# Designing a minibinder against endoribonuclease YbeY

This site on the bacterial endoribonuclease YbeY, from Pseudomonadota, posed a mixed chemical problem. Exposed strands offered backbone groups for hydrogen bonding, while helical faces carried hydrophobic patches among arginines and glutamates. A binder had to cover the oily surface without burying those polar groups unpaired.

Target sequence: MAAHRAVLRRERVLRWIGHALRRPAEMAVRIVGEDEGRELNLRFRGRDYATNVLTFDYAREPVVLCDLVLCGPVVEREARGQRKTLEAHYAHLLVHGTLHAQGYDHEGGQRQALEMEAAEILLLGALGYPNPY

Starting 75-residue minibinder: MRDRLDRDDARRNPNTLWIPIRDLSADALLDSLLRGIAAMGDDPRLREIARLAFEGYYARLDAPPAGPSVSAARR

Predicted starting complex, target first:
Amino acid sequence: MAAHRAVLRRERVLRWIGHALRRPAEMAVRIVGEDEGRELNLRFRGRDYATNVLTFDYAREPVVLCDLVLCGPVVEREARGQRKTLEAHYAHLLVHGTLHAQGYDHEGGQRQALEMEAAEILLLGALGYPNPY
Amino acid sequence: MRDRLDRDDARRNPNTLWIPIRDLSADALLDSLLRGIAAMGDDPRLREIARLAFEGYYARLDAPPAGPSVSAARR
Repeated sequence: MAAHRAVLRRERVLRWIGHALRRPAEMAVRIVGEDEGRELNLRFRGRDYATNVLTFDYAREPVVLCDLVLCGPVVEREARGQRKTLEAHYAHLLVHGTLHAQGYDHEGGQRQALEMEAAEILLLGALGYPNPY
Repeated sequence: MRDRLDRDDARRNPNTLWIPIRDLSADALLDSLLRGIAAMGDDPRLREIARLAFEGYYARLDAPPAGPSVSAARR
């Protein structure tokens, strides 16, 4: 967790989220372990495994209100498996979650998924990170 | 919906970052998409990626809030 907190410096997280926002926001970014990640995914999505990011959308206007819950162990395993830095993977997931909080949805169909991925590619490029797809 | 997670507990947890962005003076997402286009340069996929990104942006201008959901980056 200490390595994850070192990657998730406040200034960096502010920059990632700020690049993806259309309007003011109040967000919490929380890092959890695998057991808590599994419990939350089971409780809120009915799925008995830990996922990389859970996005809790509360409001989109006048201010974006949401919470992002990231499972550190899952993020770390995905970064290793995809041969990417922990920083780049967190940047992608935070951009992804911030877009989701504003109505992007990759589960609504192939077109919607492609639109979200295209936005993510451009946002990460603007932030100086490689295309994650 | 609005009280699904305890946000006061989130503020006290050392693994939680509270991120208030109140001073967004312009549509930062739109500006970032434009900067991302510039960063792609002469990439042959640029036209397709730009079209998808802007169609997606405009399609979602008035989308209503949804309940809790899970997202994962594709890999």

All structures and binding effects here came from computation, not measurement. Each design was made from the best one so far, the incumbent.

## Design 1

L5Y, P64V and R74Q left predicted affinity about the same. Binder Tyr5 kept leucine's contacts, reached target Leu40 and Val69, and hydrogen-bonded to target Arg30. However, binder position 74 lost its salt bridge to target Glu117, and position 64 its backbone hydrogen bond to target Arg60. Gains and losses may have cancelled, and the starting design stayed the incumbent.

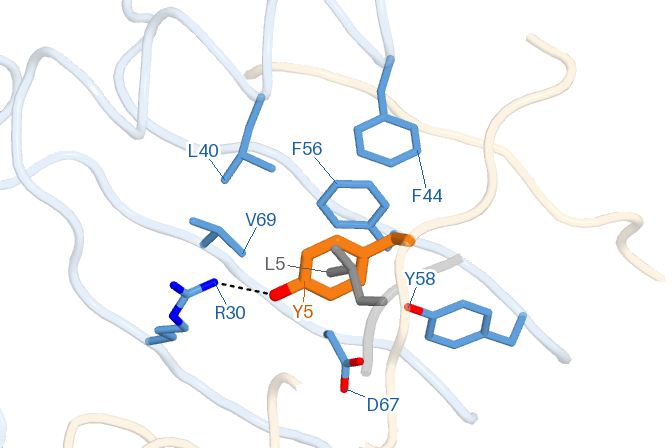
L5Y, with the old side chain gray, the new one orange, and target residues including Arg30, Phe44 and Phe56 blue. Here and below, any dashes link polar atoms that lie close in one sampled model; the text counts only contacts that most of the models share.

## Design 2

With L17I, G36I and A53L, predicted binding was far weaker. No reliable pose emerged. Binder Leu17 had paired with target Val29, while binder Gly36 and Ala53 had faced the target helix bearing Ala118 and Leu122. Larger side chains may have crowded that helix, though no mutation was tested alone.

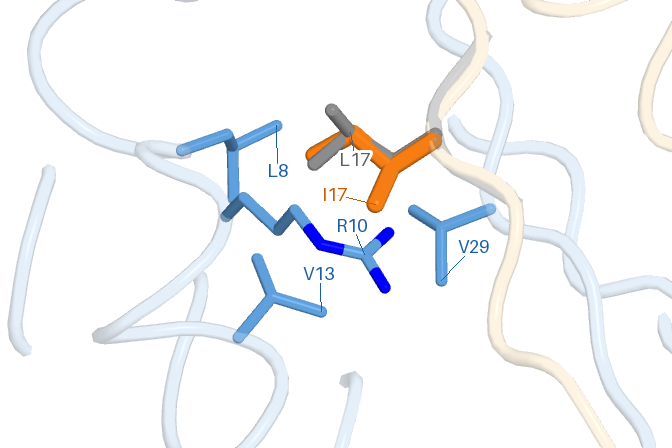
L17I beside target Leu8, Val13 and Val29.

## Design 3

Predicted affinity fell sharply with R7A and A53R, and again the binder could not be placed with confidence. Alanine could not replace binder Arg7's salt bridge to target Asp67, and a long, charged arginine probably fitted poorly where binder Ala53 had met target Ala118.

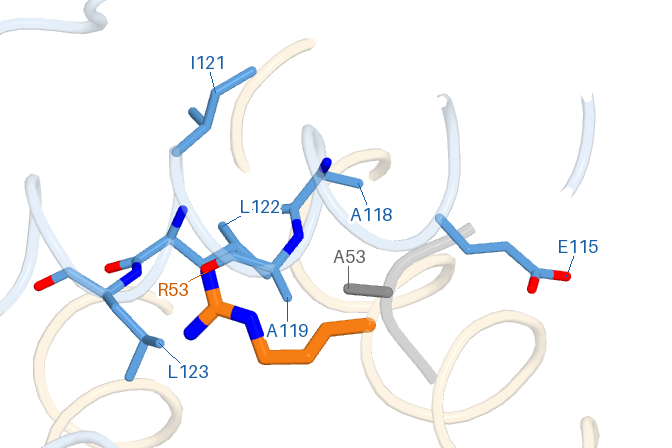
A53R laid onto the earlier pose, near target Glu115, Ala118 and Leu122.

## Design 4

L17H, L24F and L52F made no appreciable difference to predicted binding. Binder His17 preserved the backbone pairing with target Val29 and hydrogen-bonded to the backbone of target Leu8, suggesting that this strand position could accept some polarity. Both phenylalanines touched fewer target residues than the leucines had.

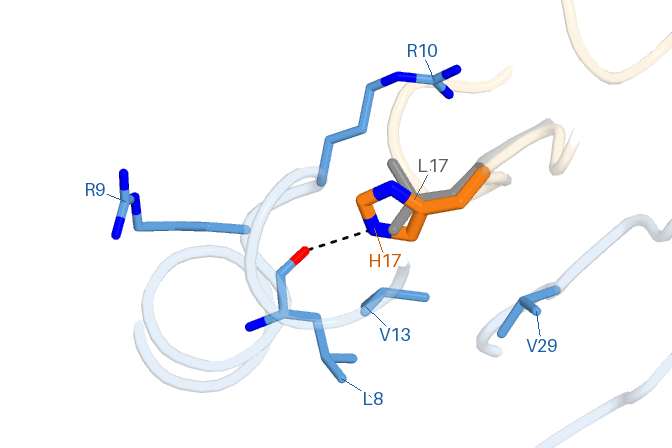
L17H beside target Leu8, Arg10 and Val29.

## Design 5

After P14F, L61V and R75K, predicted affinity held steady. Binder position 61 exchanged a backbone hydrogen bond to target Arg22 for packing against it. Binder positions 14 and 75 scarcely engaged the target before or after.

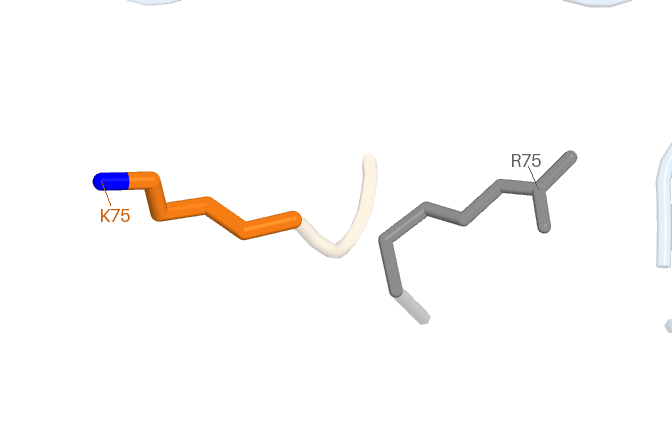
R75K, with the old binder laid onto the new pose and no target residue near enough to draw.

## Design 6

R22E and S71D were predicted to leave binding much as it was. Binder Asp71 paired with the backbone of target Thr55 and hydrogen-bonded to target His100 and His106. Its charge, though, lay near target Glu107, and reversing the charge of binder Arg22 removed a salt bridge to target Glu26, plausibly offsetting the gains.

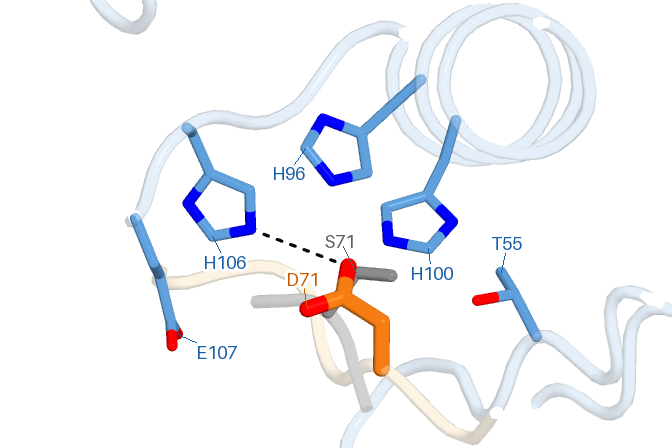
S71D near target Thr55, His100 and His106, with the old binder laid onto the new pose.

## Design 7

The design carrying R2L, R60M and A73G was predicted to bind more tightly and became the incumbent. Binder Leu2 settled against target Phe56 and Tyr58, where arginine had found no lasting contact. In the binder's third helix, Met60 gave up a salt bridge to target Glu115 but lay against target Arg22, Gln102, Gly103 and Tyr104. Binder Gly73 gained a backbone hydrogen bond with target Val53, perhaps through glycine's conformational freedom. Any of the three could have contributed.

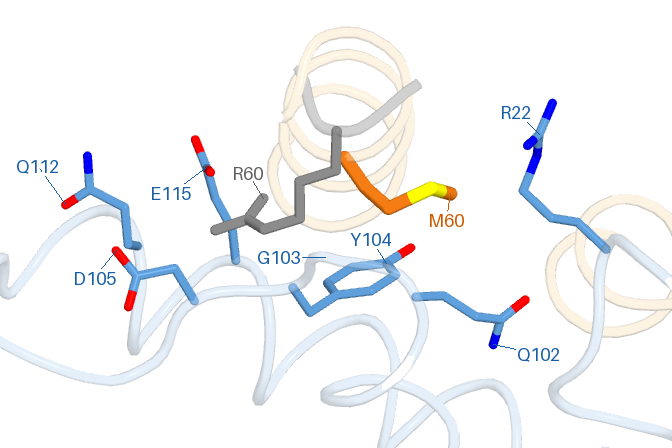
R60M among target Arg22, Gln102, Tyr104 and Glu115.

## Design 8

L17V and L61Y weakened predicted binding. In the new incumbent, binder Leu17 paired with target Ile31 and touched target Arg5 and Leu8. The shorter valine instead paired with target Val29 and touched target Arg10, a shift in strand register. Binder Tyr61 added a hydrogen bond to target Arg22, so the contacts gave no clear cause.

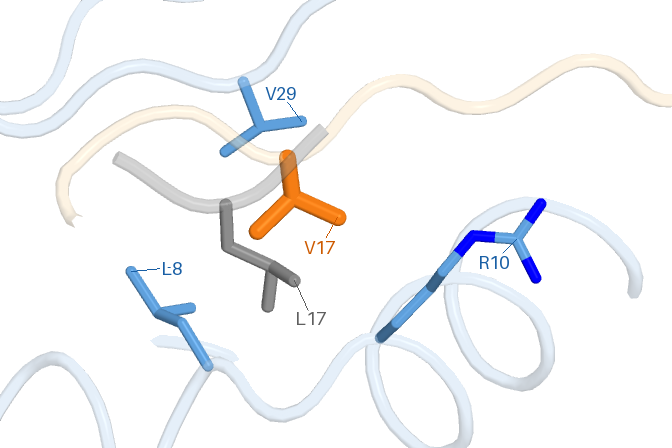
L17V near target Leu8, Arg10 and Val29, with the old binder laid onto the new pose.

## Design 9

Predicted affinity barely moved with A28P and R74P. Lacking an amide hydrogen, binder Pro28 lost the backbone bond to target Leu21, though it rested against target Arg22. Binder Pro74 kept its backbone bond to target Asn52 and added contact with target His96.

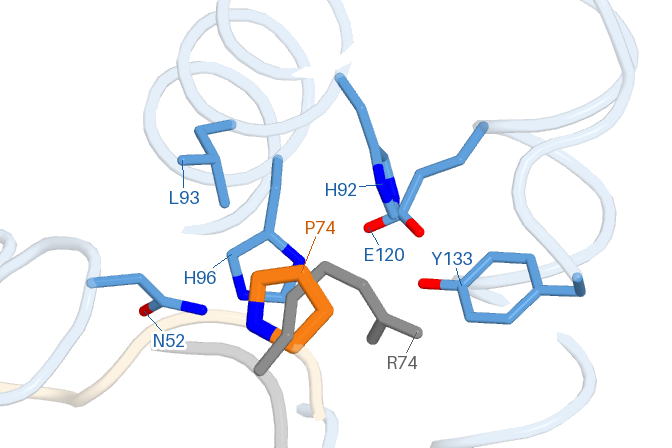
R74P beside target Asn52, His92, Leu93 and His96.

## Design 10

L52W, G56N and P64E made predicted binding much weaker, leaving no trustworthy pose. Binder Leu52 had lain against target Arg111, Leu114 and Glu115, with binder Gly56 grazing target Tyr104 and Glu115. Added bulk on this helical face was a plausible cause, but P64E could not be excluded.

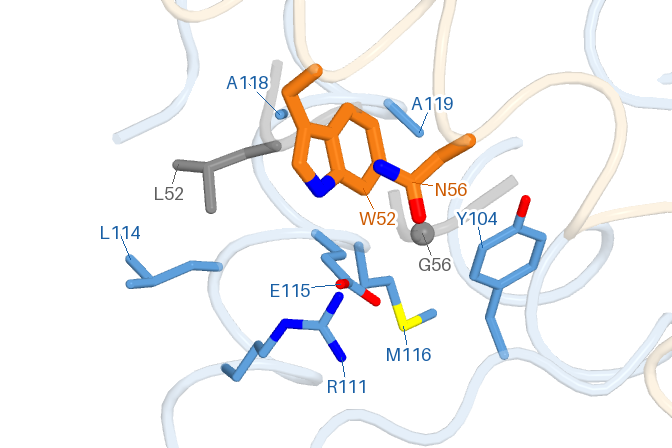
L52W and G56N near target Tyr104, Arg111, Leu114 and Glu115.

## Design 11

With L5E and P20L, predicted binding roughly matched the incumbent's. Binder Leu5 had only brushed the target in that pose, so a disengaged glutamate probably sacrificed little. Binder position 20 traded a backbone hydrogen bond to target Arg10 for contact with target Glu26.

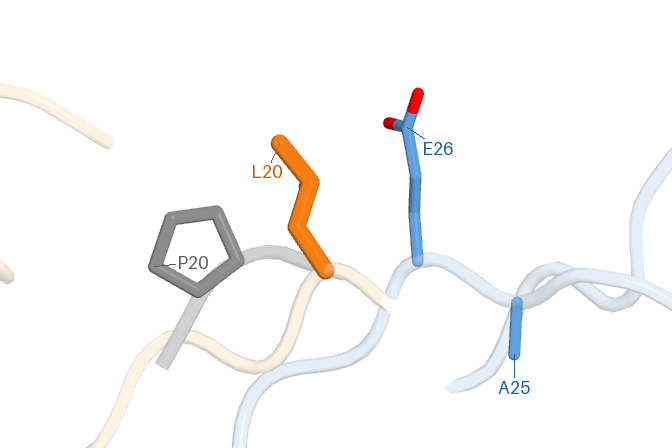
P20L near target Ala25 and Glu26, with the old binder laid onto the new pose.

## Design 12

L5F, R35Q and A39Q brought no real change in predicted affinity. Binder Phe5 covered target Ala28, Arg30, Asp67 and Val69, and binder Gln35 hydrogen-bonded to the backbone of target Ala126, while binder Gln39 stayed peripheral. Contacts around target Arg5 also rearranged, with no net benefit.

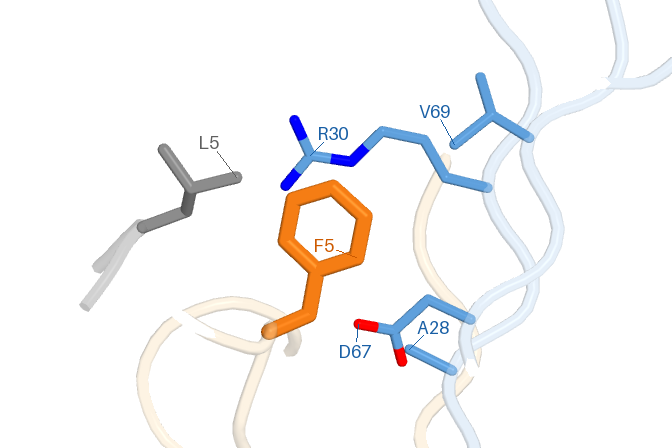
L5F against target Ala28, Arg30, Asp67 and Val69, with the old binder laid onto the new pose.

## Design 13

Predicted affinity rose with L5I and R35E, and this design became the incumbent. Binder Ile5 sat against target Ala28, Arg30 and Asp67, hydrogen-bonding to the last through its backbone. Binder Glu35 packed against target Ala126, and binder Arg4 gained a salt bridge to target Glu26. A better-seated N-terminal loop may have helped, but Phe5 and Gln35 had made similar contacts without a gain, so that explanation was incomplete.

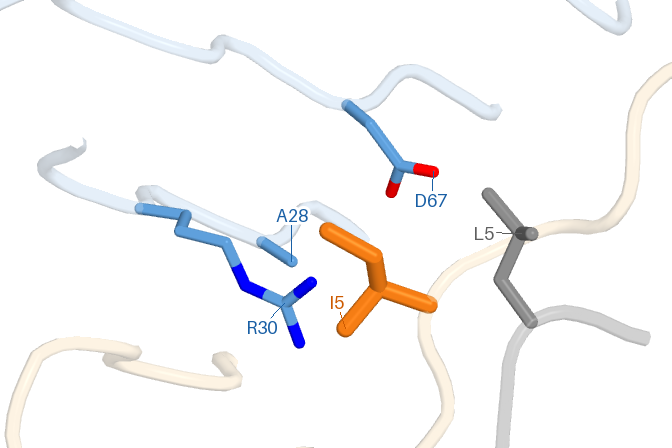
L5I against target Ala28, Arg30 and Asp67, with the old binder laid onto the new pose.

## Design 14

W18F and S71R left predicted binding level with the new incumbent's. Binder Phe18 reproduced tryptophan's contacts with target Arg10 and Glu26. Binder Arg71 kept the pairing with target Thr55, swapping a hydrogen bond to target His100 for a salt bridge to target Asp105, apparently an even exchange.

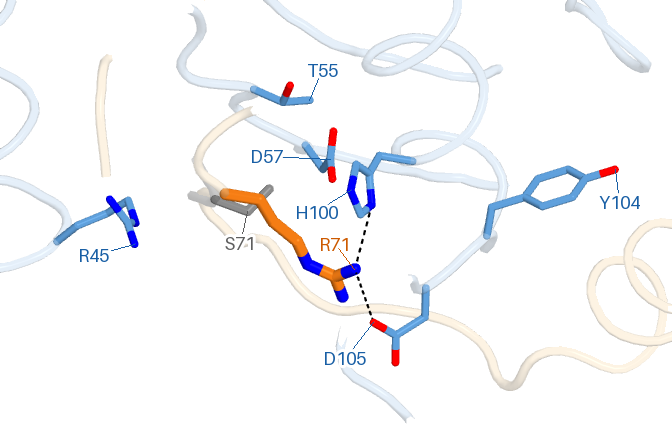
S71R near target Thr55, His100 and Asp105.

## Design 15

Combining S71R with A72G also left predicted affinity essentially unchanged. Binder Arg71 now formed salt bridges with target Asp105 and Glu107, while removing the methyl of binder Ala72 loosened contact with target Arg45 and Thr51. The charge pairs may have repaid little beyond their cost in lost hydration.

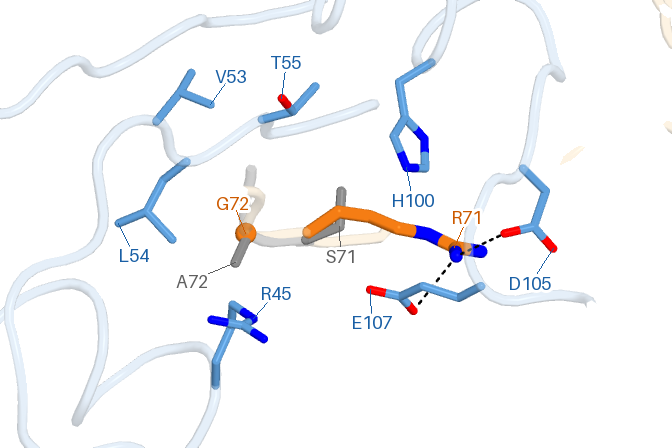
S71R and A72G near target Arg45, Thr55, Asp105 and Glu107.

## Design 16

With L2F, D6T and T16S, the design was predicted to bind more weakly. Binder Phe2 lost leucine's contact with target Phe44, and binder Ser16 lost threonine's hydrogen bond and packing with target Arg30. Binder Thr6 added little, and binder Arg4 lost its salt bridge, suggesting a general loosening of the N-terminal region.

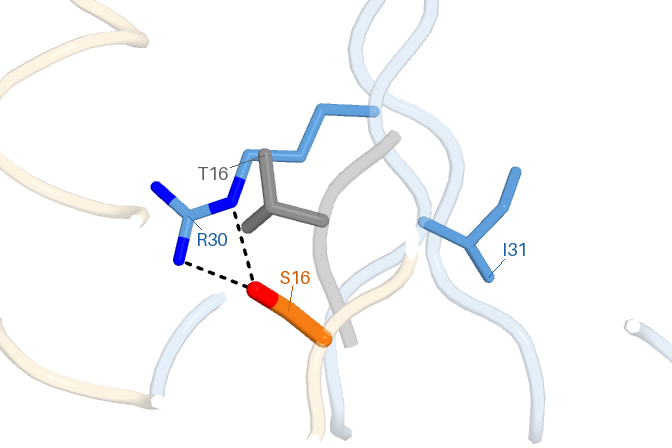
T16S near target Arg30 and Ile31, with the old binder laid onto the new pose.

## Design 17

Predicted affinity fell with I19T, L29N and S71P. Binder Thr19 kept isoleucine's contacts, but polar Asn29 no longer reached the hydrophobic target residues Leu99 and Leu123. Binder Pro71, unable to donate a backbone hydrogen bond, lost its pairing with target Thr55, and binder Ser69 parted from target Asp57. Either the lost packing or the disrupted strand could have been responsible.

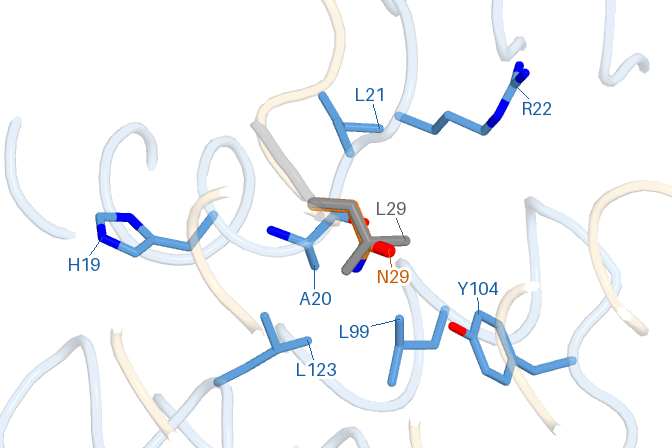
L29N among target Ala20, Leu21, Leu99 and Leu123.

## Design 18

D9W, A53F and E55D gave weaker predicted binding. This was despite binder Trp9 reaching target Arg30, Glu36 and Leu40, and binder Asp55 forming a salt bridge with target Arg111. Binder Phe53 met target Leu122 instead of Ala118, and binder Arg4 lost contacts. All three enlargements of binder Ala53 had accompanied predicted losses, suggesting limited room, though none was tried alone.

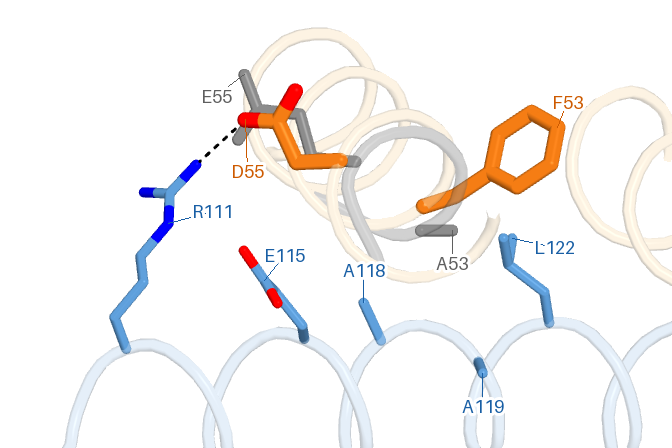
A53F and E55D near target Arg111, Glu115, Ala118 and Leu122.

## What the predictions favored

Design 13 was the best overall. It carried R2L, L5I, R35E, R60M and A73G, had a confidently modelled interface, and was predicted to bind more tightly than the start.

Final sequence: MLDRIDRDDARRNPNTLWIPIRDLSADALLDSLLEGIAAMGDDPRLREIARLAFEGYYAMLDAPPAGPSVSAGRR

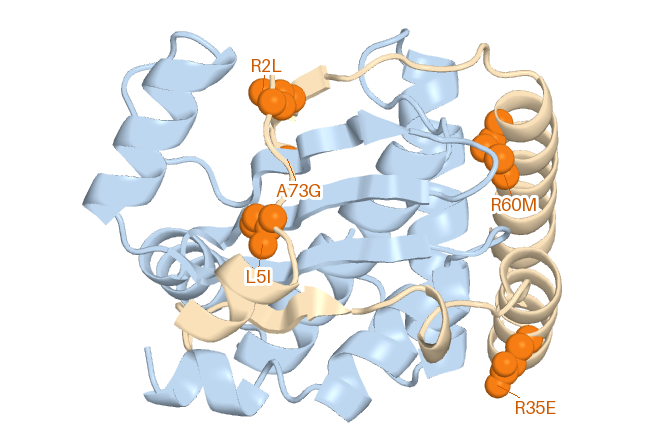
The final complex, with the target pale blue, the binder pale orange and the mutated side chains as orange spheres.

The predictions favored backbone pairing along two target strands. Binder Asn15, Leu17 and Ile19 paired with target Ile31, Val29 and Met27, while binder Ser69, Ser71 and Gly73 paired with target Asp57, Thr55 and Val53. Binder position 71 tolerated serine, aspartate or arginine, all of which retain the backbone donor.

The helices supplied hydrophobic packing. Binder Leu29 reached target Leu99 and Leu123, and binder Leu33, Ile37, Met40 and Ile49 surrounded target Leu122. The favored combinations also placed aliphatic residues at binder positions 2 and 5, glutamate at 35 and methionine at 60, while keeping 36, 53 and 56 small.

Because mutations came in groups, these preferences remained inferences. The predictions argued against bulk where the helices approached closely, a polar residue at binder position 29 and proline within the second strand, and extra salt bridges were no guarantee of higher predicted affinity.